# An antibody Fv against a Bacteroidota winged helix-turn-helix domain

The surface this antibody covers runs from one helix, through an acidic loop, onto the next helix, with the target's C-terminus alongside. The target is a winged helix-turn-helix domain-containing protein from Bacteroidota. Every structure and outcome here is a computational prediction, not an experimental measurement.

Target: MLKEKAGVIAGNIWNALNETEGMTAKQLKKATKLVDKDLFLGLGWLLREDKVSAEEVEGELFIKLI

Starting Fv: VH: QVQLVQSGAEVKKPGSSVKVSCKASGGIFLIYTISWVRQAPGQGLEWMGWIKIIKDTANYAQKFQGRVIITADESSNTAYMELNSLKSEDTAVYYCAKESRYNRDGSSRQPVRVLAIWGQGTMVTVSS VL: DIVLTQTPLSLPVSLGDQASISCRSSQSLVDSNGNTYLHWYLQKPGQSPKLLIYKVSNRASGVPDRFSGSGSGTDFTLKISRVEAEDLGVYFCSQTIEPPPYTFGAGTKLELK

Folding the sequences together gives this model.
């Protein structure tokens, strides 16, 4: 249940990042229409699989595909 | 299934301005890159510029720098192209087109940067 | 700006003929990673351009395999193995190498004899 949900969310996040050179977590939340807990659930999946990088820039998290 | 629907035909006088709209549906507008391309009657295609929605930045072909303004309204999923100081040689069909910047390639992606989806075009006629 | 020169400008054919269209670029369309940003579009009368081939040789979704693209660097070719009525129209090559502007060839009109 949760593992399956996390995988689907991770896929949605990957697809939103695909057309870009990266975006902030705020922008990604807006693009995917995810609430915070689900956004970070999917980001955790992608980070564990080395699919994204995340860097804090001026207090805001910036995410991009590796 | 991304679709781009443009505003209707316009007839304008020399010296005036025109603002053409391009409404997107079927995807995530925030991540789009929208180009504007025009085609004078019986002529080829001419790229005018683009806007990257997420960066809210526009880039213009040198020929149009200073006369064209490309913008987007995220709340309405609509891009706009405004061309000022119209002349008779600006008579053309104006297209918006969504760029596909990357294609998925297995577990990664490859850059493509191609104008994959086109609006239906907007005829702008400039006559006195 | 990068100039794309198409030849021929008009290509009269009979249905079933093979057709070949050339596009030559004033400078290389290959980036530092080896990607080549040359694309082909078909514009039928009264319609918007439609993507046929991207990055030299890749067919867009739904494009029949009678269309093929080839070439490298500055010299590119679009071939149609057997022309059908739905293939008639104007073919444009286009380049999208950075930095902009993007440019197009003048077009090649594929028409019946």

Numbering is sequential along each chain. Antibody residues are marked heavy or light, and their contact partners belong to the target. Each variant is built on the baseline, the best design so far.

## Heavy Tyr102 to Gln and Asn103 to Lys

In CDR-H3, heavy Tyr102 rests against Asn18 and Glu19 and hydrogen-bonds to Glu21, while heavy Asn103 has no steady partner. The variant is predicted to perform far worse than the baseline. It has no reliable docked position, and neither substitution can be singled out.

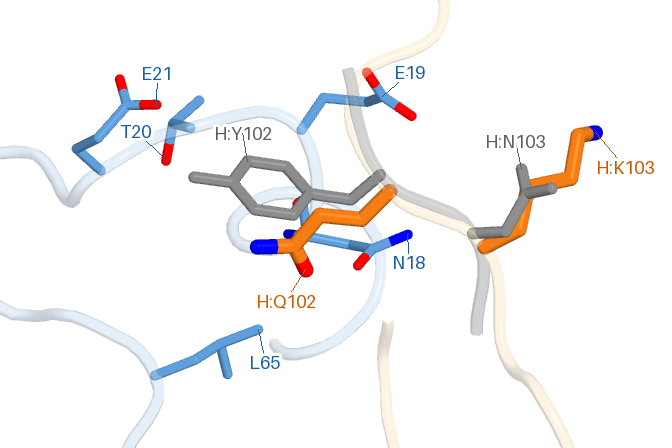
Heavy Gln102 and Lys103 overlaid on the baseline pose near Asn18 to Glu21, with old side chains gray, new ones orange and target residues blue. Here and below, any dashes link polar atoms that lie close in one sampled model; the text follows the consensus of the predictions, so the two can differ.

## Heavy Glu99 to Leu and Arg104 to Tyr

Also in CDR-H3, heavy Glu99 grazes Glu19 and heavy Arg104 lies against Trp14. Predicted affinity falls. The binding mode becomes uncertain, perhaps because removing these charges unsettles the loop.

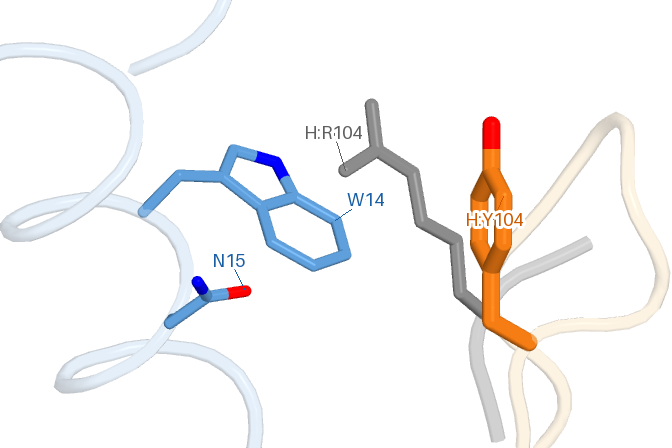
Heavy Arg104 to Tyr beside target Trp14 and Asn15.

## Heavy Ile31 to Val and Gln110 to Ser

Heavy Ile31, in CDR-H1, contacts Ala16, Glu19 and Thr20; heavy Gln110, in CDR-H3, has no lasting contact. Relative to the baseline, this variant is predicted to bind better, and both substitutions are carried forward.

Valine keeps Ala16 and Glu19 but loses Thr20, serine stays free, and heavy Arg101 loses its backbone hydrogen bond to Glu19. The smaller valine may fit more comfortably, though the contacts show no obvious gain.

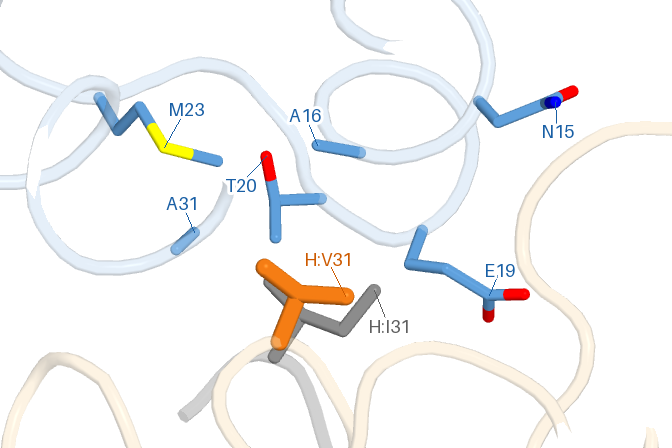
Heavy Ile31 to Val near target Ala16, Glu19 and Thr20.

## Heavy Ile54 to Ser, Arg101 to Tyr and Tyr102 to Lys

Heavy Ile54, in CDR-H2, leans on Gln27. In CDR-H3, heavy Arg101 forms a salt bridge with Glu21, and heavy Tyr102 touches Asn18. Computed binding strength drops sharply, and no convincing complex emerges. The lost salt bridge is one suspect among several.

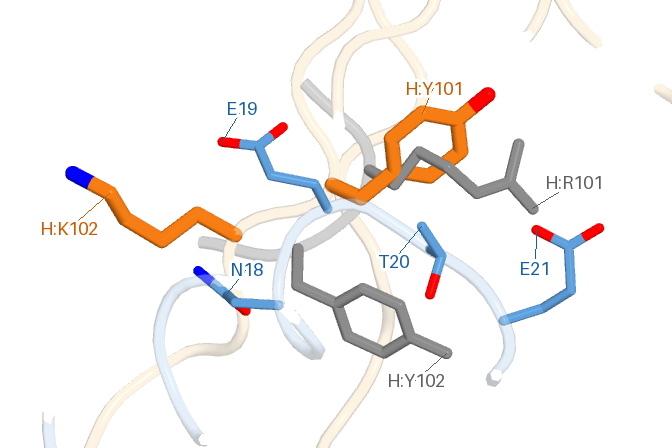
Heavy Tyr101 and Lys102 overlaid on the baseline pose near target Asn18 to Glu21.

## Heavy Ile54 to Val, Tyr102 to Phe and Asp105 to Arg

Heavy Ile54 and Tyr102 meet Gln27 and Asn18 respectively, while heavy Asp105, in CDR-H3, has no regular partner. Applied to the baseline, these substitutions are predicted to disfavor binding.

Valine still reaches Gln27, but neither phenylalanine nor the new arginine holds a contact. Heavy Arg101 gains a hydrogen bond to the Thr20 backbone, apparently too little to compensate.

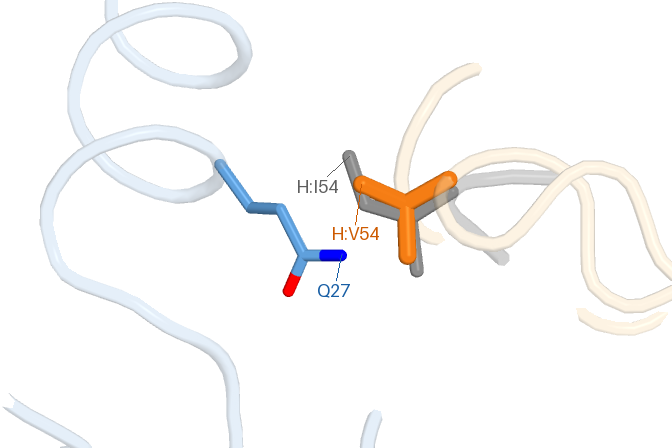
Heavy Ile54 to Val beside target Gln27.

## Heavy Leu30 to Val, Lys52 to Pro and Arg101 to Leu

Heavy Leu30, in CDR-H1, sits against Lys30 and Ala31. Heavy Lys52, in CDR-H2, brushes Glu21, the partner of heavy Arg101. The variant performs far worse in the prediction, with no settled orientation. Removing positive charge around Glu21 is a plausible cause, although proline could also distort CDR-H2.

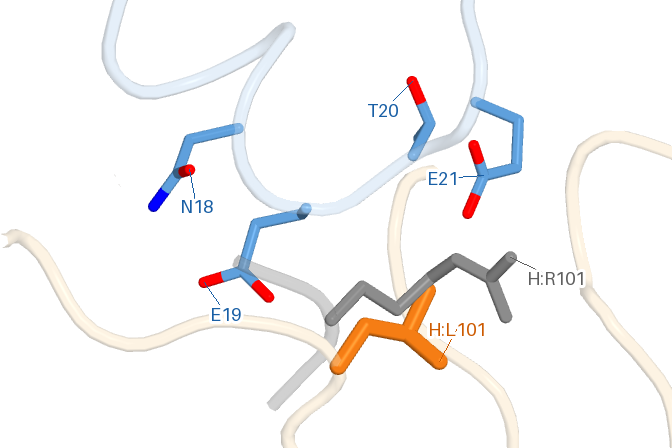
Heavy Arg101 to Leu near target Asn18 to Glu21.

## Heavy Arg101 to Ser

Here only heavy Arg101, with its salt bridge to Glu21, changes. Predicted affinity is severely compromised, and the Fv cannot be placed reliably. Serine has neither the reach nor the charge to pair with the glutamate, which suggests that this arginine anchors the interface.

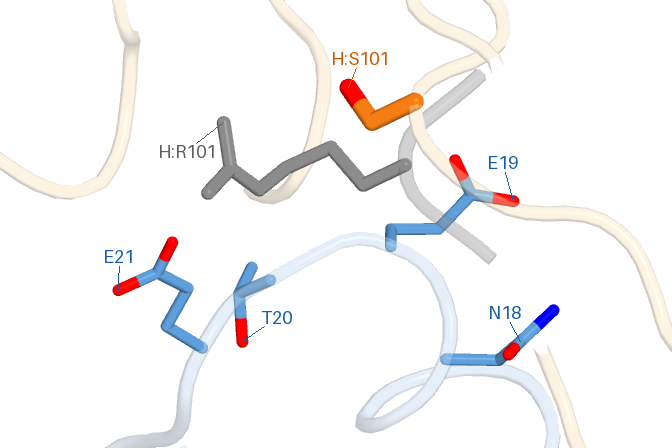
Heavy Arg101 to Ser near target Asn18 to Glu21.

## Heavy Tyr102 to Phe and Asn103 to Gln

Heavy Tyr102 lies against Asn18, which heavy Asn103 only skims. This variant is expected to bind about as well as the baseline, which stays.

Phenylalanine contacts Asn18, Thr20 and Glu21, glutamine finds no partner, and the heavy Ser107 backbone hydrogen-bonds to Lys51. The tyrosine hydroxyl seems dispensable, so the earlier decline with phenylalanine may reflect its companion substitutions.

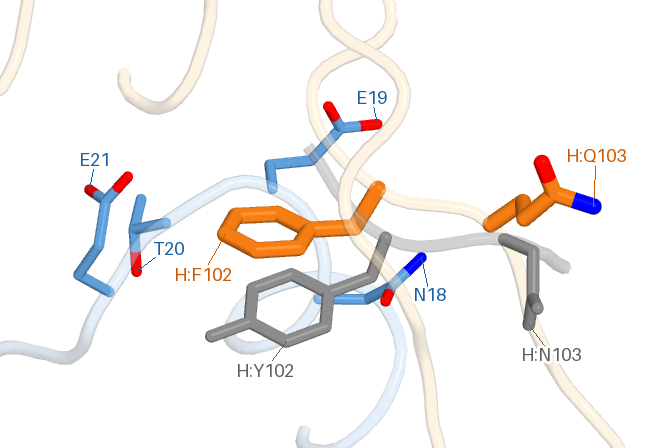
Heavy Tyr102 to Phe and Asn103 to Gln near target Asn18 to Glu21.

## Heavy Ile54 to Gln and Lys55 to His

In CDR-H2, heavy Ile54 contacts Gln27, and heavy Lys55 makes a salt bridge with Glu21 in this baseline. Modelled binding strength shrinks.

Glutamine hydrogen-bonds to Gln27 and the Gly22 backbone, and further contacts appear elsewhere, but histidine loses Glu21. The new hydrogen bonds may not repay the loss of a hydrophobic side chain and a charge pair.

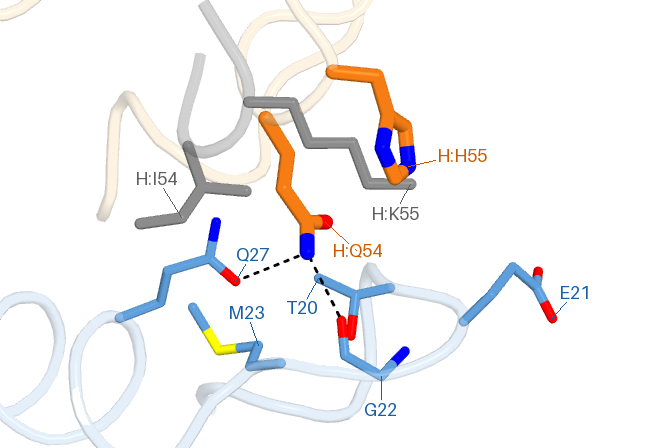
Heavy Ile54 to Gln and Lys55 to His near target Glu21, Gly22 and Gln27.

## Heavy Ile53 to Pro, Ser100 to Lys and Ser108 to Arg

Neither heavy Ile53 in CDR-H2 nor heavy Ser100 and Ser108 in CDR-H3 consistently touch the target. Together the substitutions are predicted to favor binding, and they join the baseline.

The replacements make no steady contacts either. Proline might stiffen its loop, and positive charge might complement the acidic patch, but the contacts leave the gain unexplained.

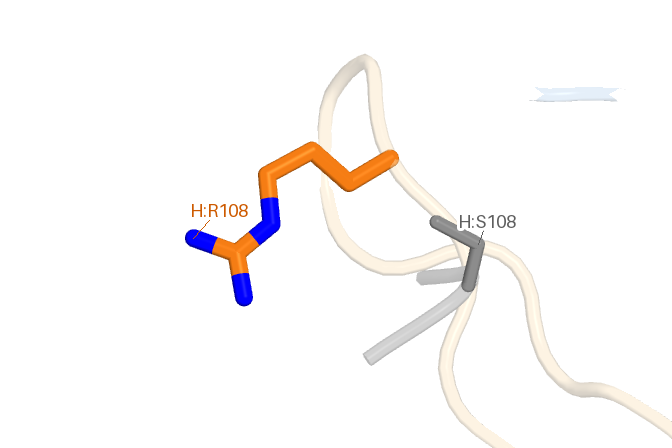
Heavy Ser108 to Arg, with the old binder overlaid on the new pose and no target residue close enough to draw.

## Heavy Arg104 to Lys

Heavy Arg104 rests on Trp14. The lysine variant is predicted to perform on par with the baseline and is not kept. Lysine also lies on Trp14, so another long, cationic side chain seems adequate beside the indole ring.

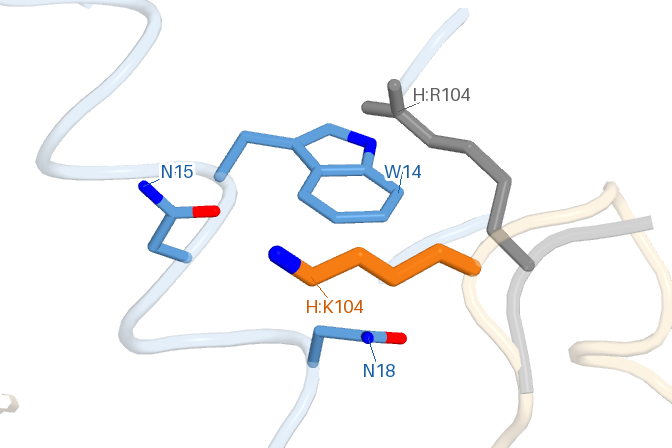
Heavy Arg104 to Lys near target Trp14, Asn15 and Asn18.

## Heavy Tyr102 to Gln

Heavy Tyr102 now lies against Asn18 and Thr20. Predicted affinity improves, and glutamine enters the baseline.

Its amide hydrogen-bonds to the backbone of Leu17 and Thr20, which probably suits this polar turn better than a ring does. Heavy Arg101 settles against Thr20 and Glu21, and heavy Arg104 trades Trp14 for a hydrogen bond to the Ile66 backbone. The earlier setback with glutamine may therefore stem from heavy Lys103 or the different baseline.

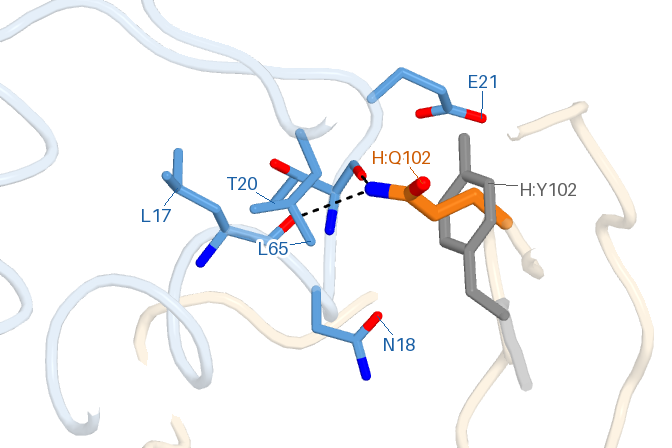
Heavy Tyr102 to Gln near target Leu17, Asn18, Thr20 and Glu21.

## Heavy Val31 to Lys, Tyr32 to Gly and Arg101 to Tyr

In CDR-H1, heavy Val31 contacts Ala16, Glu19 and Met23, and heavy Tyr32 touches Glu19. Heavy Arg101 runs along Glu19 and Thr20 to pair with Glu21. The variant is predicted to bind far worse than the baseline and has no dependable pose. Losing the arginine could suffice, which obscures the CDR-H1 effects.

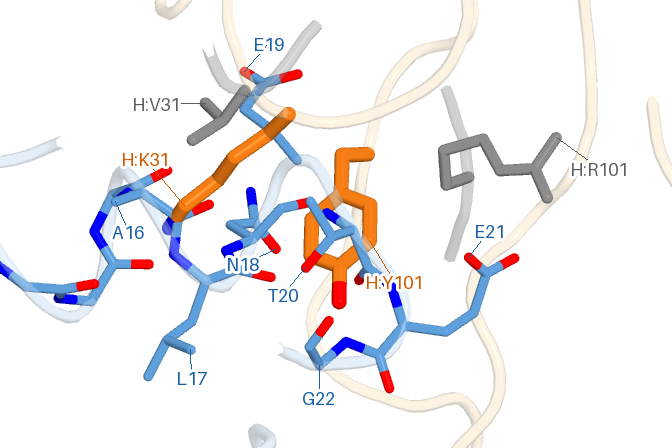
Heavy Lys31 and Tyr101 overlaid on the baseline pose along target Ile13 to Gly22.

## Heavy Val31 to Pro and Lys98 to Leu

Heavy Val31 sits among Ala16, Glu19 and Met23, while heavy Lys98, at the base of CDR-H3, forms a salt bridge with Glu19. Expected binding strength falls steeply, and the docking becomes uncertain. Leucine cannot balance the glutamate's charge and proline may bend CDR-H1; either could be responsible.

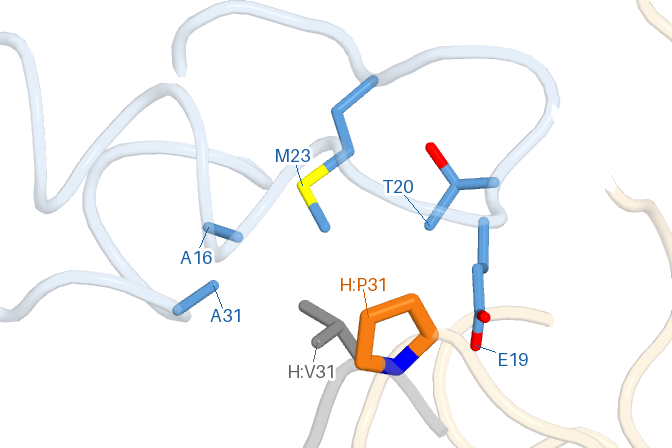
Heavy Val31 to Pro near target Ala16, Glu19 and Met23.

## Heavy Ile28 to Leu and Leu30 to Phe

In CDR-H1, heavy Ile28 touches Ala16 and Ala31, and heavy Leu30 touches Lys30. The pair is predicted to be roughly binding-neutral, so the baseline stands.

Leucine meets Asn15 and Ala16, and phenylalanine spreads over Gln27, Lys30 and Ala31. Heavy Val31, Ile54 and Arg101 shed some packing, though heavy Ile54 gains Met23. The extra bulk seems merely to redistribute contacts.

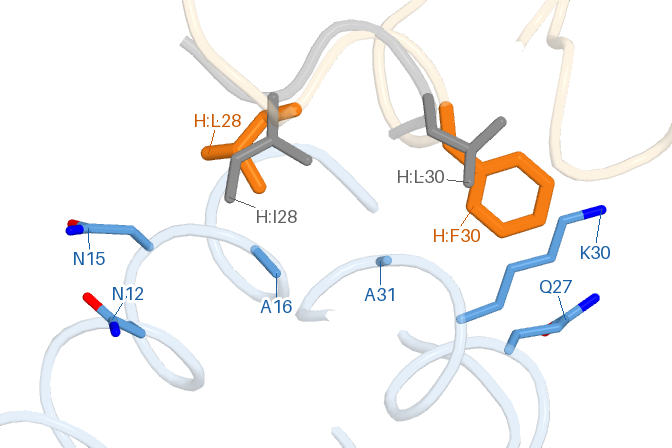
Heavy Ile28 to Leu and Leu30 to Phe near target Asn15, Ala16, Gln27, Lys30 and Ala31.

## Heavy Arg101 to His and Arg109 to Glu

Heavy Arg101 holds Glu21, while heavy Arg109, further along CDR-H3, hydrogen-bonds to Asn18 and lies against Leu65 and Ile66. The variant is predicted to perform far worse, with no credible placement. Short and mostly neutral, histidine is probably a poor stand-in for arginine, and glutamate may be repelled by the nearby C-terminus.

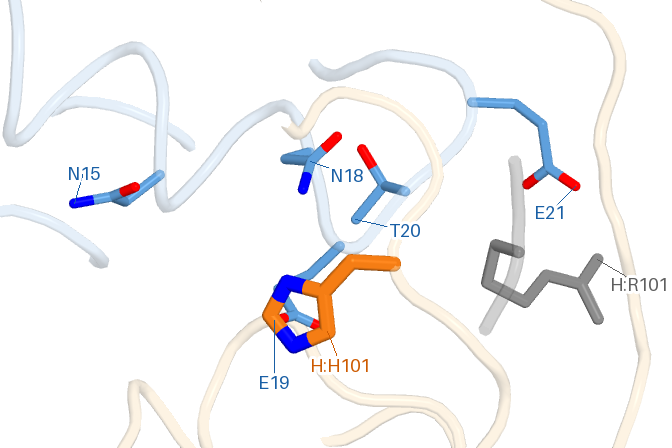
Heavy His101 overlaid on the baseline pose near target Asn18 to Glu21.

## Heavy Lys55 to Asp and Asp105 to Ile

Heavy Lys55 now only grazes Gly22 and Gln27, and heavy Asp105 remains unpartnered. Predicted affinity rises, and both substitutions are kept.

Aspartate brushes Gln27 and isoleucine stays free. Heavy Leu30 gains Ala31, while heavy Ile54 gains Met23 and a backbone hydrogen bond to Lys30. Heavy Ile28 loses Ala31, heavy Gln102 loses Leu17, and framework heavy Glu74 loses its salt bridge to Lys30. A slight reseating may explain the gain, but neither substitution can be credited alone.

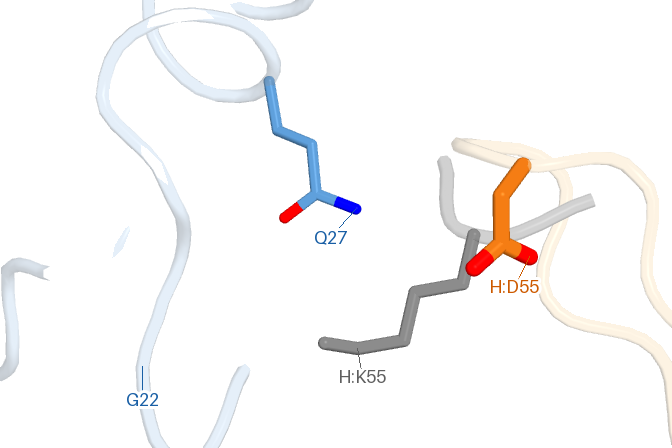
Heavy Lys55 to Asp near target Gly22 and Gln27.

## The resulting design

That variant is the best overall, with a confidently modelled interface and far better predicted binding than the start. It carries heavy Val31, Pro53, Asp55, Lys100, Gln102, Ile105, Arg108 and Ser110, with an unchanged light chain.

Final Fv: VH: QVQLVQSGAEVKKPGSSVKVSCKASGGIFLVYTISWVRQAPGQGLEWMGWIKPIDDTANYAQKFQGRVIITADESSNTAYMELNSLKSEDTAVYYCAKEKRQNRIGSRRSPVRVLAIWGQGTMVTVSS VL: DIVLTQTPLSLPVSLGDQASISCRSSQSLVDSNGNTYLHWYLQKPGQSPKLLIYKVSNRASGVPDRFSGSGSGTDFTLKISRVEAEDLGVYFCSQTIEPPPYTFGAGTKLELK

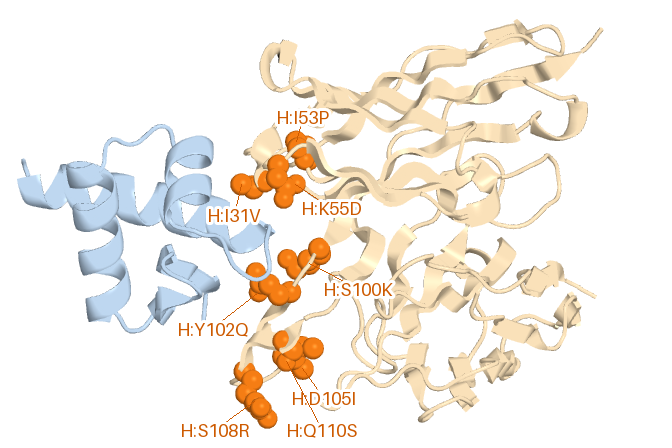
The final complex, with the target pale blue, the Fv pale orange and side chains that differ from the start as orange spheres.

## What this target wants

Above all, the predictions favor positive charge against the target's acidic loop. Heavy Arg101 and Arg113 pair with Glu21, and heavy Lys98 with Glu19. Light Glu98 sits close to Glu21, a possible repulsion left untested. At heavy 102 they favor glutamine, whose amide can hydrogen-bond to the turn and ends up bonded to Asn18. Heavy Arg104 and Arg109 reach the Ile66 backbone, and lysine was tolerated at the former.

Over the helices, the predictions favor moderate hydrophobic side chains: heavy Ile28 and Val31 around Ala16, heavy Leu30 on Lys30 and Ala31, and heavy Ile54 on Met23, Gln27 and Lys30. Extra bulk at heavy 30 brought no evident gain.

The clearest thing to avoid is replacing heavy Arg101, since every variant lacking it is predicted to bind far worse. Variants replacing heavy Ile54, Lys98 or Arg109 also fare worse, though always alongside other substitutions, so those warnings are less certain.